The surface this binder covers is mostly helical, with a run of glutamates, a phenylalanine, and some neighboring loop and strand. It belongs to a heavy metal-associated domain-containing protein from Listeria monocytogenes, and the binder is a 121-residue nanobody.

Target: MAEKTVYRVDGLSCTNCAGKFEKNVKQLPGVTSATVNFGASRISVEGQTTIEELEEAGAFENLIIRDDQEND

Starting nanobody: EVQLVESGGGLVQAGGSLRLSCAASGRTDSILAMGWFRQAPGKERTFVARIEFSYDNTYYADSVKGRFTISRDNAKNTVYLQMNSLKPEDTAIYYCAAAARISRYRMKNYWGQGTQVTVSS

A model of the two together, with the target as the first chain:
């Protein structure tokens, strides 16, 4: 069963940028679904992935991916 | 800082091939991904291809899939764009780009000066 995990996404500045990131994450191996919550600066991911892969998916949008409970 | 130096551009006939190179220097251990973007006259800069460094995953714009291949040196300091079956619509300035983590909470994009690719019919 795919695990659902929420990550904090710093640097989301526009809905177009959020849409690009969401699309890139959906293309990662091991990811079955992904939904960006732009207003909460979060992404919900089902499947198997890592913060490293998520950061690479958002790298050219200058996004920083963190554990949801990580302090700034 | 990261510096990027492109090479390999030029004039080629339609159907031909070119190989672009981009050498990265400086803080290359901070780079998460590198890629190629292009800008045709009067158009916005658009994505062509990228390679992500953790597992060497590659991604392409639909317009170049099957014709262009991005790869990198095992030392991870140089990426290449092999361009086959070139068309006049591929004519553009090609920019190498790198996305790097510059601190725990900051990412930065670095760009080369660009190299002209001209495809004549």

Numbering is sequential along each chain, with no antibody scheme. All structures and binding changes here are computed, and none is measured. Each candidate mutates the reference, meaning the best design so far, and is compared with it.

A98->W/A99->I, both in CDR3, is predicted to weaken binding. In the starting design, the binder's A99 rests against target A59 and F60, and its A98 grazes F60. The candidate cannot be placed reliably on the target. Crowding around F60 is a reasonable guess, though either mutation could be responsible.

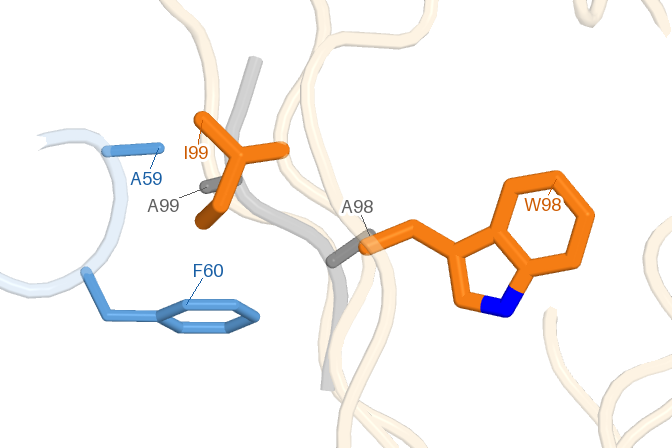
A98->W/A99->I beside target A59 and F60, with old side chains gray, new ones orange and target residues blue, as in all the close-ups. The close-ups each come from a single predicted structure, whose polar contacts are dashed; some don't hold up in repeat predictions, and the text doesn't count them.

With R101->I/R104->V, the nanobody is less likely to bind, by the model. These CDR3 arginines form salt bridges, R101 with target E55 and R104 with target E70. The new binding mode is uncertain, but hydrocarbon side chains cannot pair with carboxylates, which plausibly explains the loss.

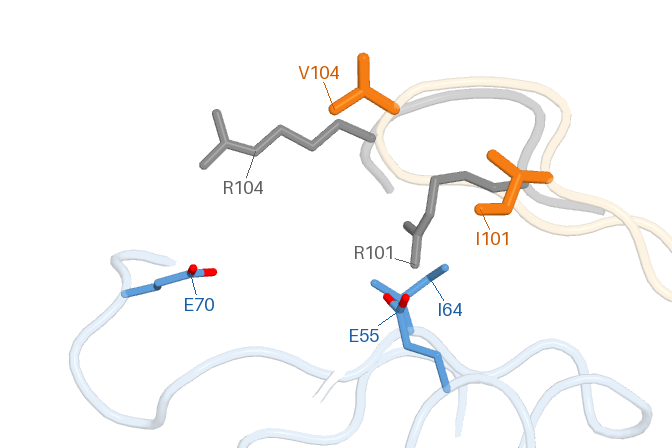
R101->I/R104->V with target E55, I64 and E70.

For A99->H/R104->K, the predicted effect is negative, and no dependable complex emerges. Lysine keeps the positive charge that pairs with target E70, whereas histidine puts a ring where only a methyl group meets target A59 and F60. That makes binder position 99 the likelier culprit, without isolating it.

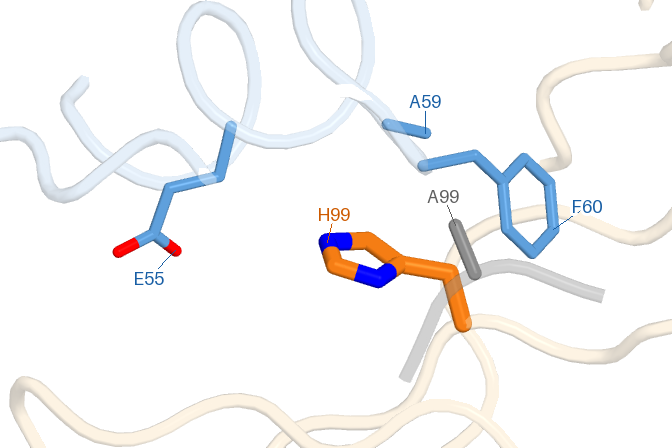
A99->H with target E55, A59 and F60.

S54->P/R101->Y is expected to be a much weaker binder. In CDR2, S54 hydrogen bonds to target E52 and E56, with a backbone hydrogen bond to E56 as well. Proline has neither a hydroxyl nor a backbone NH, and tyrosine gives up the salt bridge from binder R101 to target E55. Both losses may matter, but the model leaves the geometry unresolved.

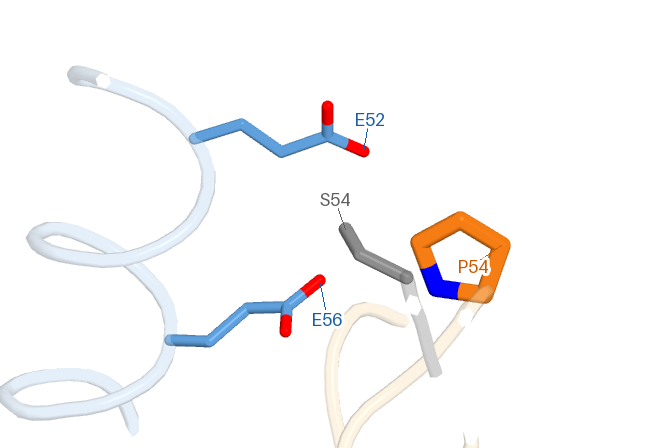
S54->P near target E52 and E56, with the candidate laid onto the earlier design's pose.

K108->Y sharply reduces predicted binding. This CDR3 lysine only brushes target N62, and the tyrosine version has no trustworthy placement. So slight a contact does not explain so large a drop. The ring might disturb the conformation of the loop.

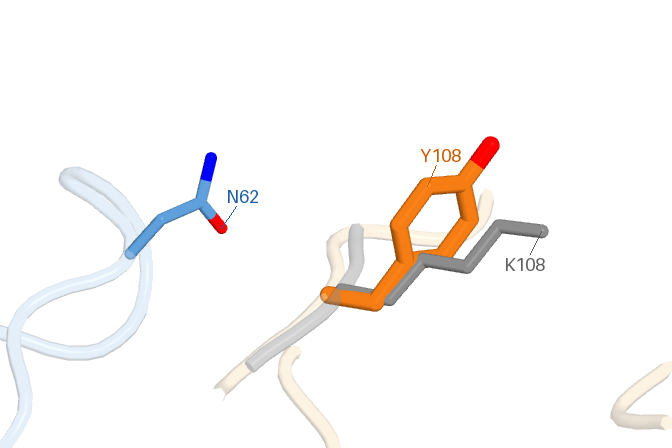
K108->Y near target N62, with the candidate laid onto the earlier design's pose.

Y55->R is predicted to strengthen binding. The CDR2 tyrosine lies against target E53, and arginine turns that contact into a salt bridge, a natural match for an acidic helix. Binder L32 also gains contact with target E55, and binder N57 with target P29, while binder S54 loses its hydrogen bond to target E52. As a lone mutation, it can take the credit, and this candidate becomes the reference.

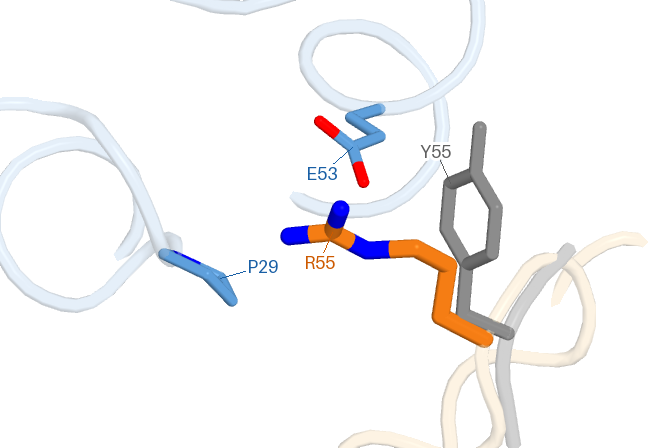
Y55->R with target P29 and E53.

Predicted binding is essentially unchanged by M34->V/K108->Q. In CDR1, valine skims target F60 just as methionine does, and in CDR3, glutamine drops the faint contact with target N62. The binder evidently can do without a charge at 108, which suggests that tyrosine's trouble there lies in its shape or hydrophobicity. The reference stays.

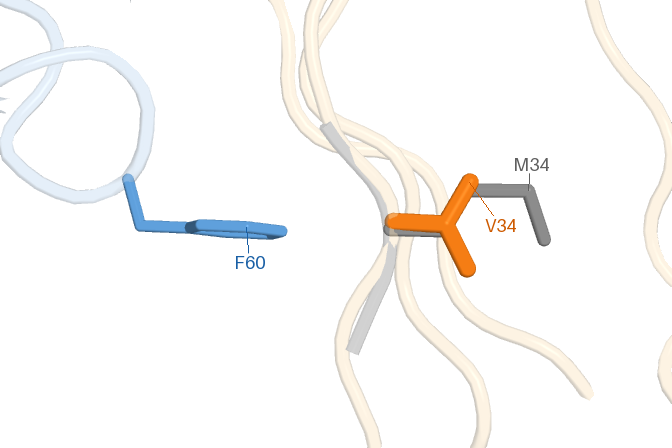
M34->V beside target F60.

S54->W/Y59->R is less likely to bind, by the model, which cannot settle on an arrangement for it. Tryptophan replaces the small hydroxyl side chain that bonds to target E56, and arginine replaces the CDR2 ring lying on target Q27. Either the added bulk or the missing ring could be the cost.

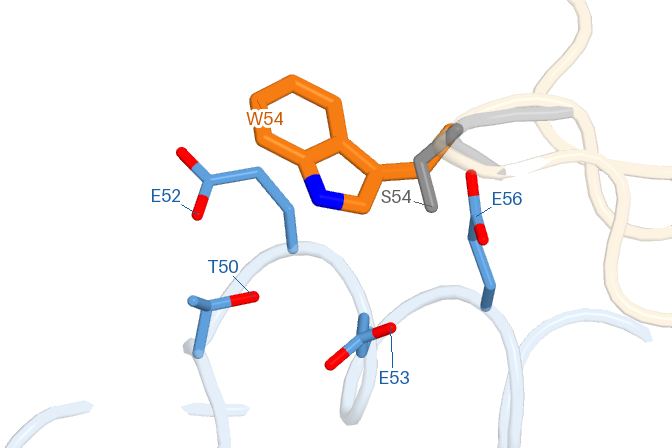
S54->W with target T50, E52, E53 and E56.

The predicted effect of A33->R/R101->Y is strongly negative. The binder's A33, in CDR1, sits directly against target F60, where a long charged side chain probably fits badly. The salt bridge from binder R101 to target E55 is again removed. With no reliable structure, the two effects cannot be separated.

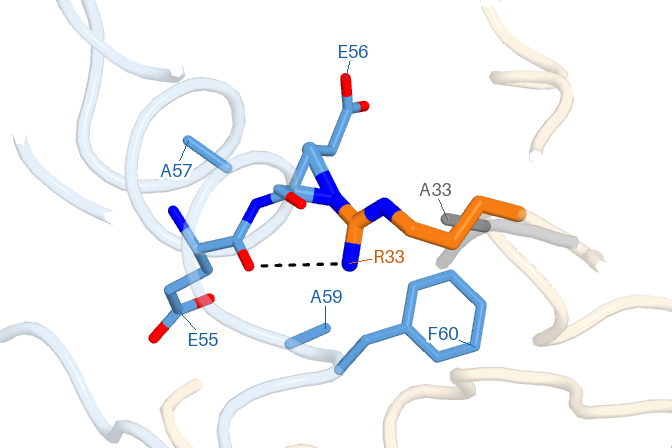
A33->R with target E55, E56, A57, A59 and F60.

G35->I/K108->L is predicted to weaken binding greatly, and its docking is uncertain. The CDR1 glycine lies at the fringe of target F60, so isoleucine may take up space that the ring needs. Binder position 108, near target N62, also receives another hydrophobic residue, and could contribute as much.

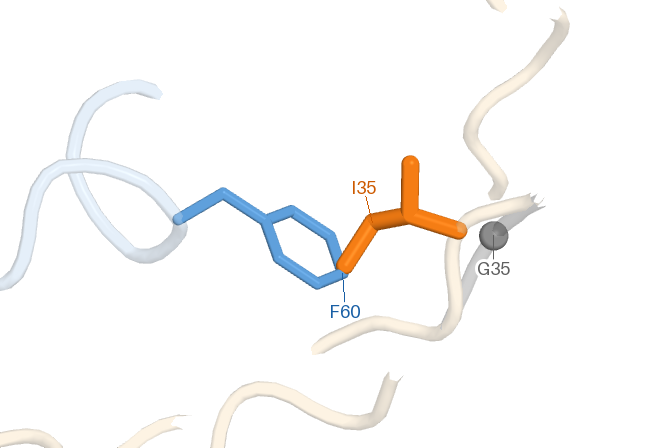
G35->I near target F60, with the candidate laid onto the earlier design's pose.

With Y59->L/A99->V, predicted binding is greatly reduced. The binder gives up its aromatic contact with target Q27 and gains a branched side chain where alanine meets target A59 and F60. No convincing complex results. Isoleucine, histidine and valine at binder position 99 all fit the idea of a tight space, although each comes with a second mutation.

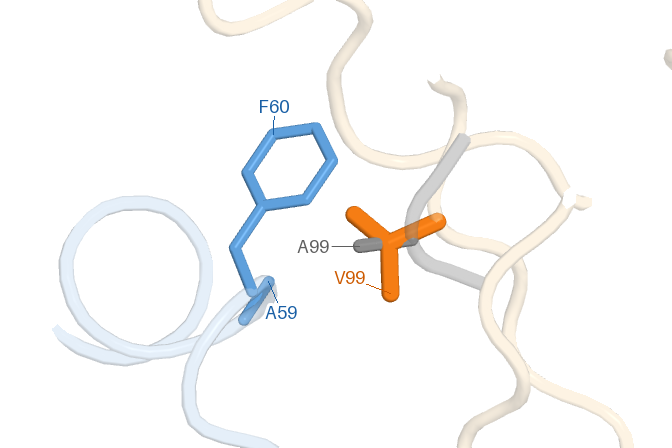
A99->V with target A59 and F60.

E52->R/Y105->F is expected to be a weaker binder. The binder's E52, in CDR2, lies against target E56, putting like charges together, so reversing the charge looks attractive on paper. Its Y105, in CDR3, rests on target R66. The candidate's placement is unclear and the old contacts offer no firm explanation: arginine may be too long here, or the tyrosine hydroxyl may matter.

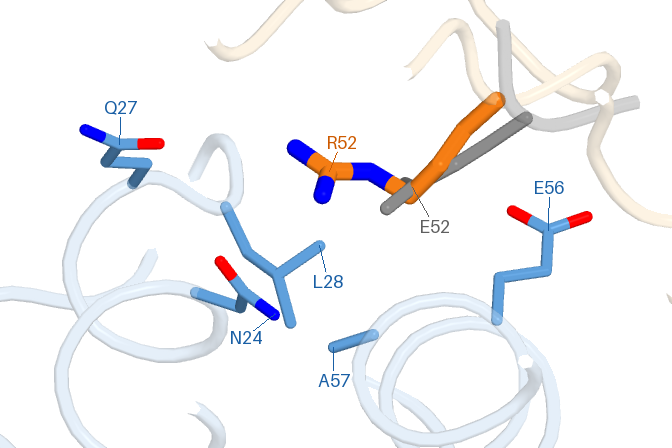
E52->R with target N24, Q27, L28, E56 and A57.

L32->I/Y59->E has a negative predicted effect. In CDR1, isoleucine keeps leucine's contacts with target E55 and A59 and adds E56. Glutamate at binder position 59 still touches target Q27, and binder R50 gains a hydrogen bond to the backbone of target E56. These contacts do not account for the decline, though swapping a broad ring for an acid near an acidic surface may be unfavorable.

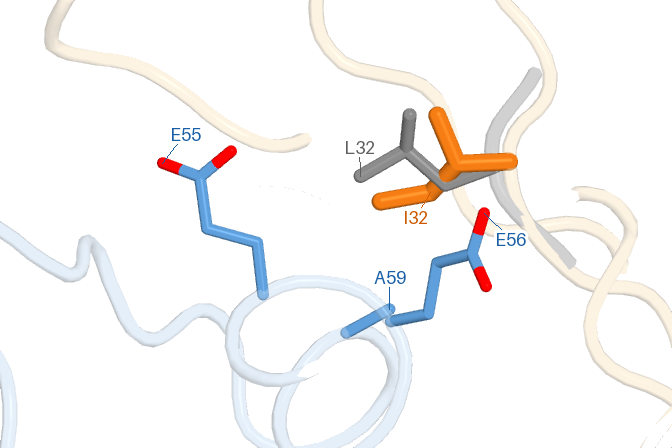
L32->I with target E55, E56 and A59.

R50->Q/F53->R, both in CDR2, is more likely to bind, by the model. Binder R50 contacts target F60 and hydrogen bonds to target N24; glutamine keeps the F60 contact and bonds to target K20 instead. Binder F53 grazes target E56, and arginine lightly reaches both target E52 and E56. The binder's F47 now meets target K20, and its E52 touches target A57 and bonds to that backbone, while its S54 loses contact with target E52. Moving a positive charge away from a lysine and toward glutamates may be what helps. Both mutations enter the reference.

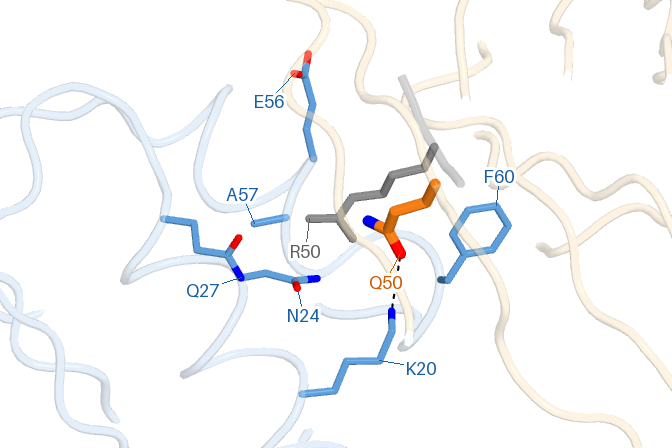
R50->Q with target K20, N24, Q27, E56, A57 and F60.

Predicted binding is improved by E52->L/M107->L. Leucine at binder position 52 stays against target E56 and A57, giving up the backbone hydrogen bond but removing the like-charge pairing. Given the earlier arginine result, a compact neutral residue may suit this spot better than either charge. In CDR3, L107 keeps methionine's contacts with target A59 and N62 but misses I64 in this model. Binder L32 gains contact with target A59, and binder R104 regains its salt bridge to target E70. The pair is carried forward, with the credit undivided.

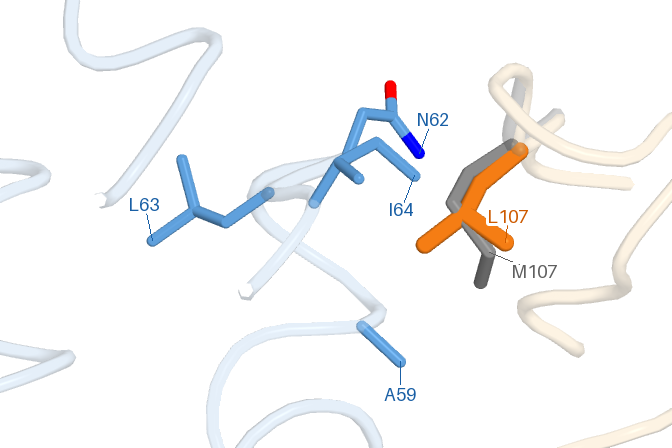
M107->L with target A59, N62, L63 and I64.

S54->T/N57->T, in CDR2, is expected to be a stronger binder. Unlike proline or tryptophan, threonine at 54 keeps a small hydroxyl side chain, and both the side-chain and backbone hydrogen bonds to target E56 survive. It trades a hydrogen bond to target E52 for contact with target E53, against which binder R55 now also lies. Binder N57 rests on target P29, whereas T57 only skims target Q27, L28 and P29. Binder F47 and Q50 lose target K20, and binder R104 loses target E70. A closer fit around target E53 may outweigh those losses. This becomes the reference.

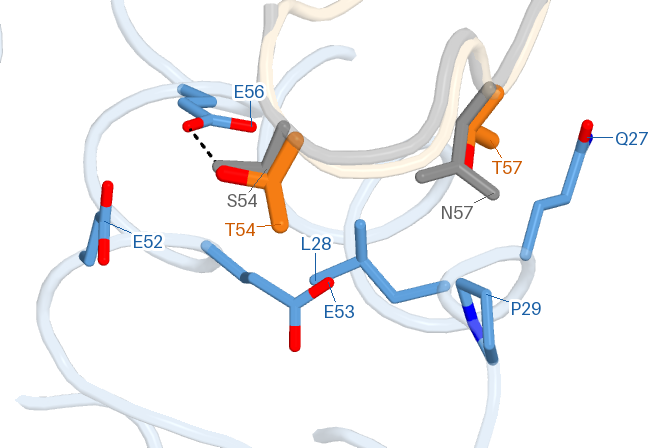
S54->T/N57->T with target Q27, L28, P29, E52, E53 and E56.

I102->V/R106->E leaves predicted binding about where it is. Neither isoleucine nor valine at CDR3 position 102 holds a lasting contact, and binder position 106 only brushes target I64 with either charge. Binder Q50 recovers its hydrogen bond to target K20 without evident benefit. Both mutated positions seem peripheral, and the reference is kept.

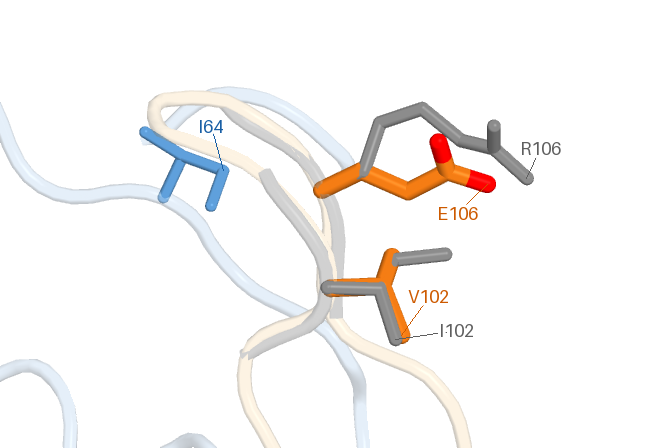
I102->V/R106->E near target I64.

The best design overall carries R50->Q/E52->L/F53->R/S54->T/Y55->R/N57->T/M107->L. It is predicted to bind far more strongly than the starting nanobody, and its interface is modelled with confidence.

Final nanobody: EVQLVESGGGLVQAGGSLRLSCAASGRTDSILAMGWFRQAPGKERTFVAQILRTRDTTYYADSVKGRFTISRDNAKNTVYLQMNSLKPEDTAIYYCAAAARISRYRLKNYWGQGTQVTVSS

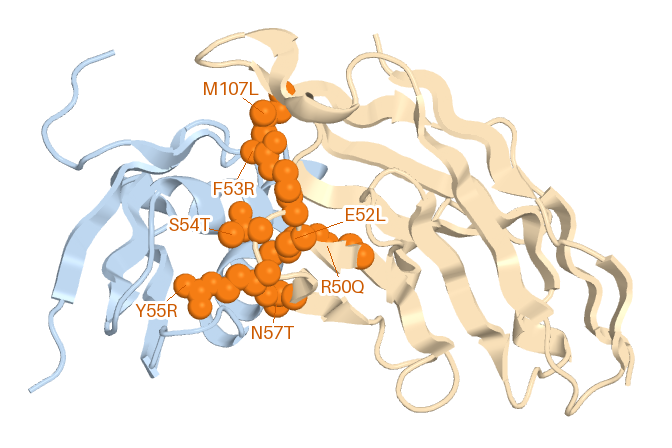
The whole final complex, with the target pale blue, the binder pale orange and the side chains that differ from the start as orange spheres.

The predictions favor a binder that encloses target F60 and answers the neighboring glutamates with well-placed positive charge. In the final model, F60 is surrounded by binder A33, F37, Q50, A97, A99 and N109, the last also hydrogen bonding to its backbone. Small residues appear preferable at binder positions 33, 35, 98 and 99, though that evidence comes from paired mutations.

Along the acidic helix, the favored arrangement has binder R53 pairing with target E52 and E56, binder R55 with target E53, and binder R101 with target E55. R55 has the clearest support. Binder position 54 suits a small hydroxyl residue that bonds to target E56, and position 52 a neutral one such as leucine against target E56 and A57. At the edges, binder Y59 lies on target N24 and Q27, binder D62 pairs with target K23, binder Y105 rests on target R66, and binder L107 covers target A59, N62 and I64.

The predictions argue against adding bulk around target F60, replacing binder R101 or Y59, or putting a large hydrophobic residue at binder position 108. They also give no support to adding arginine wherever a glutamate is near, since the side chain seems to need room as well as a partner.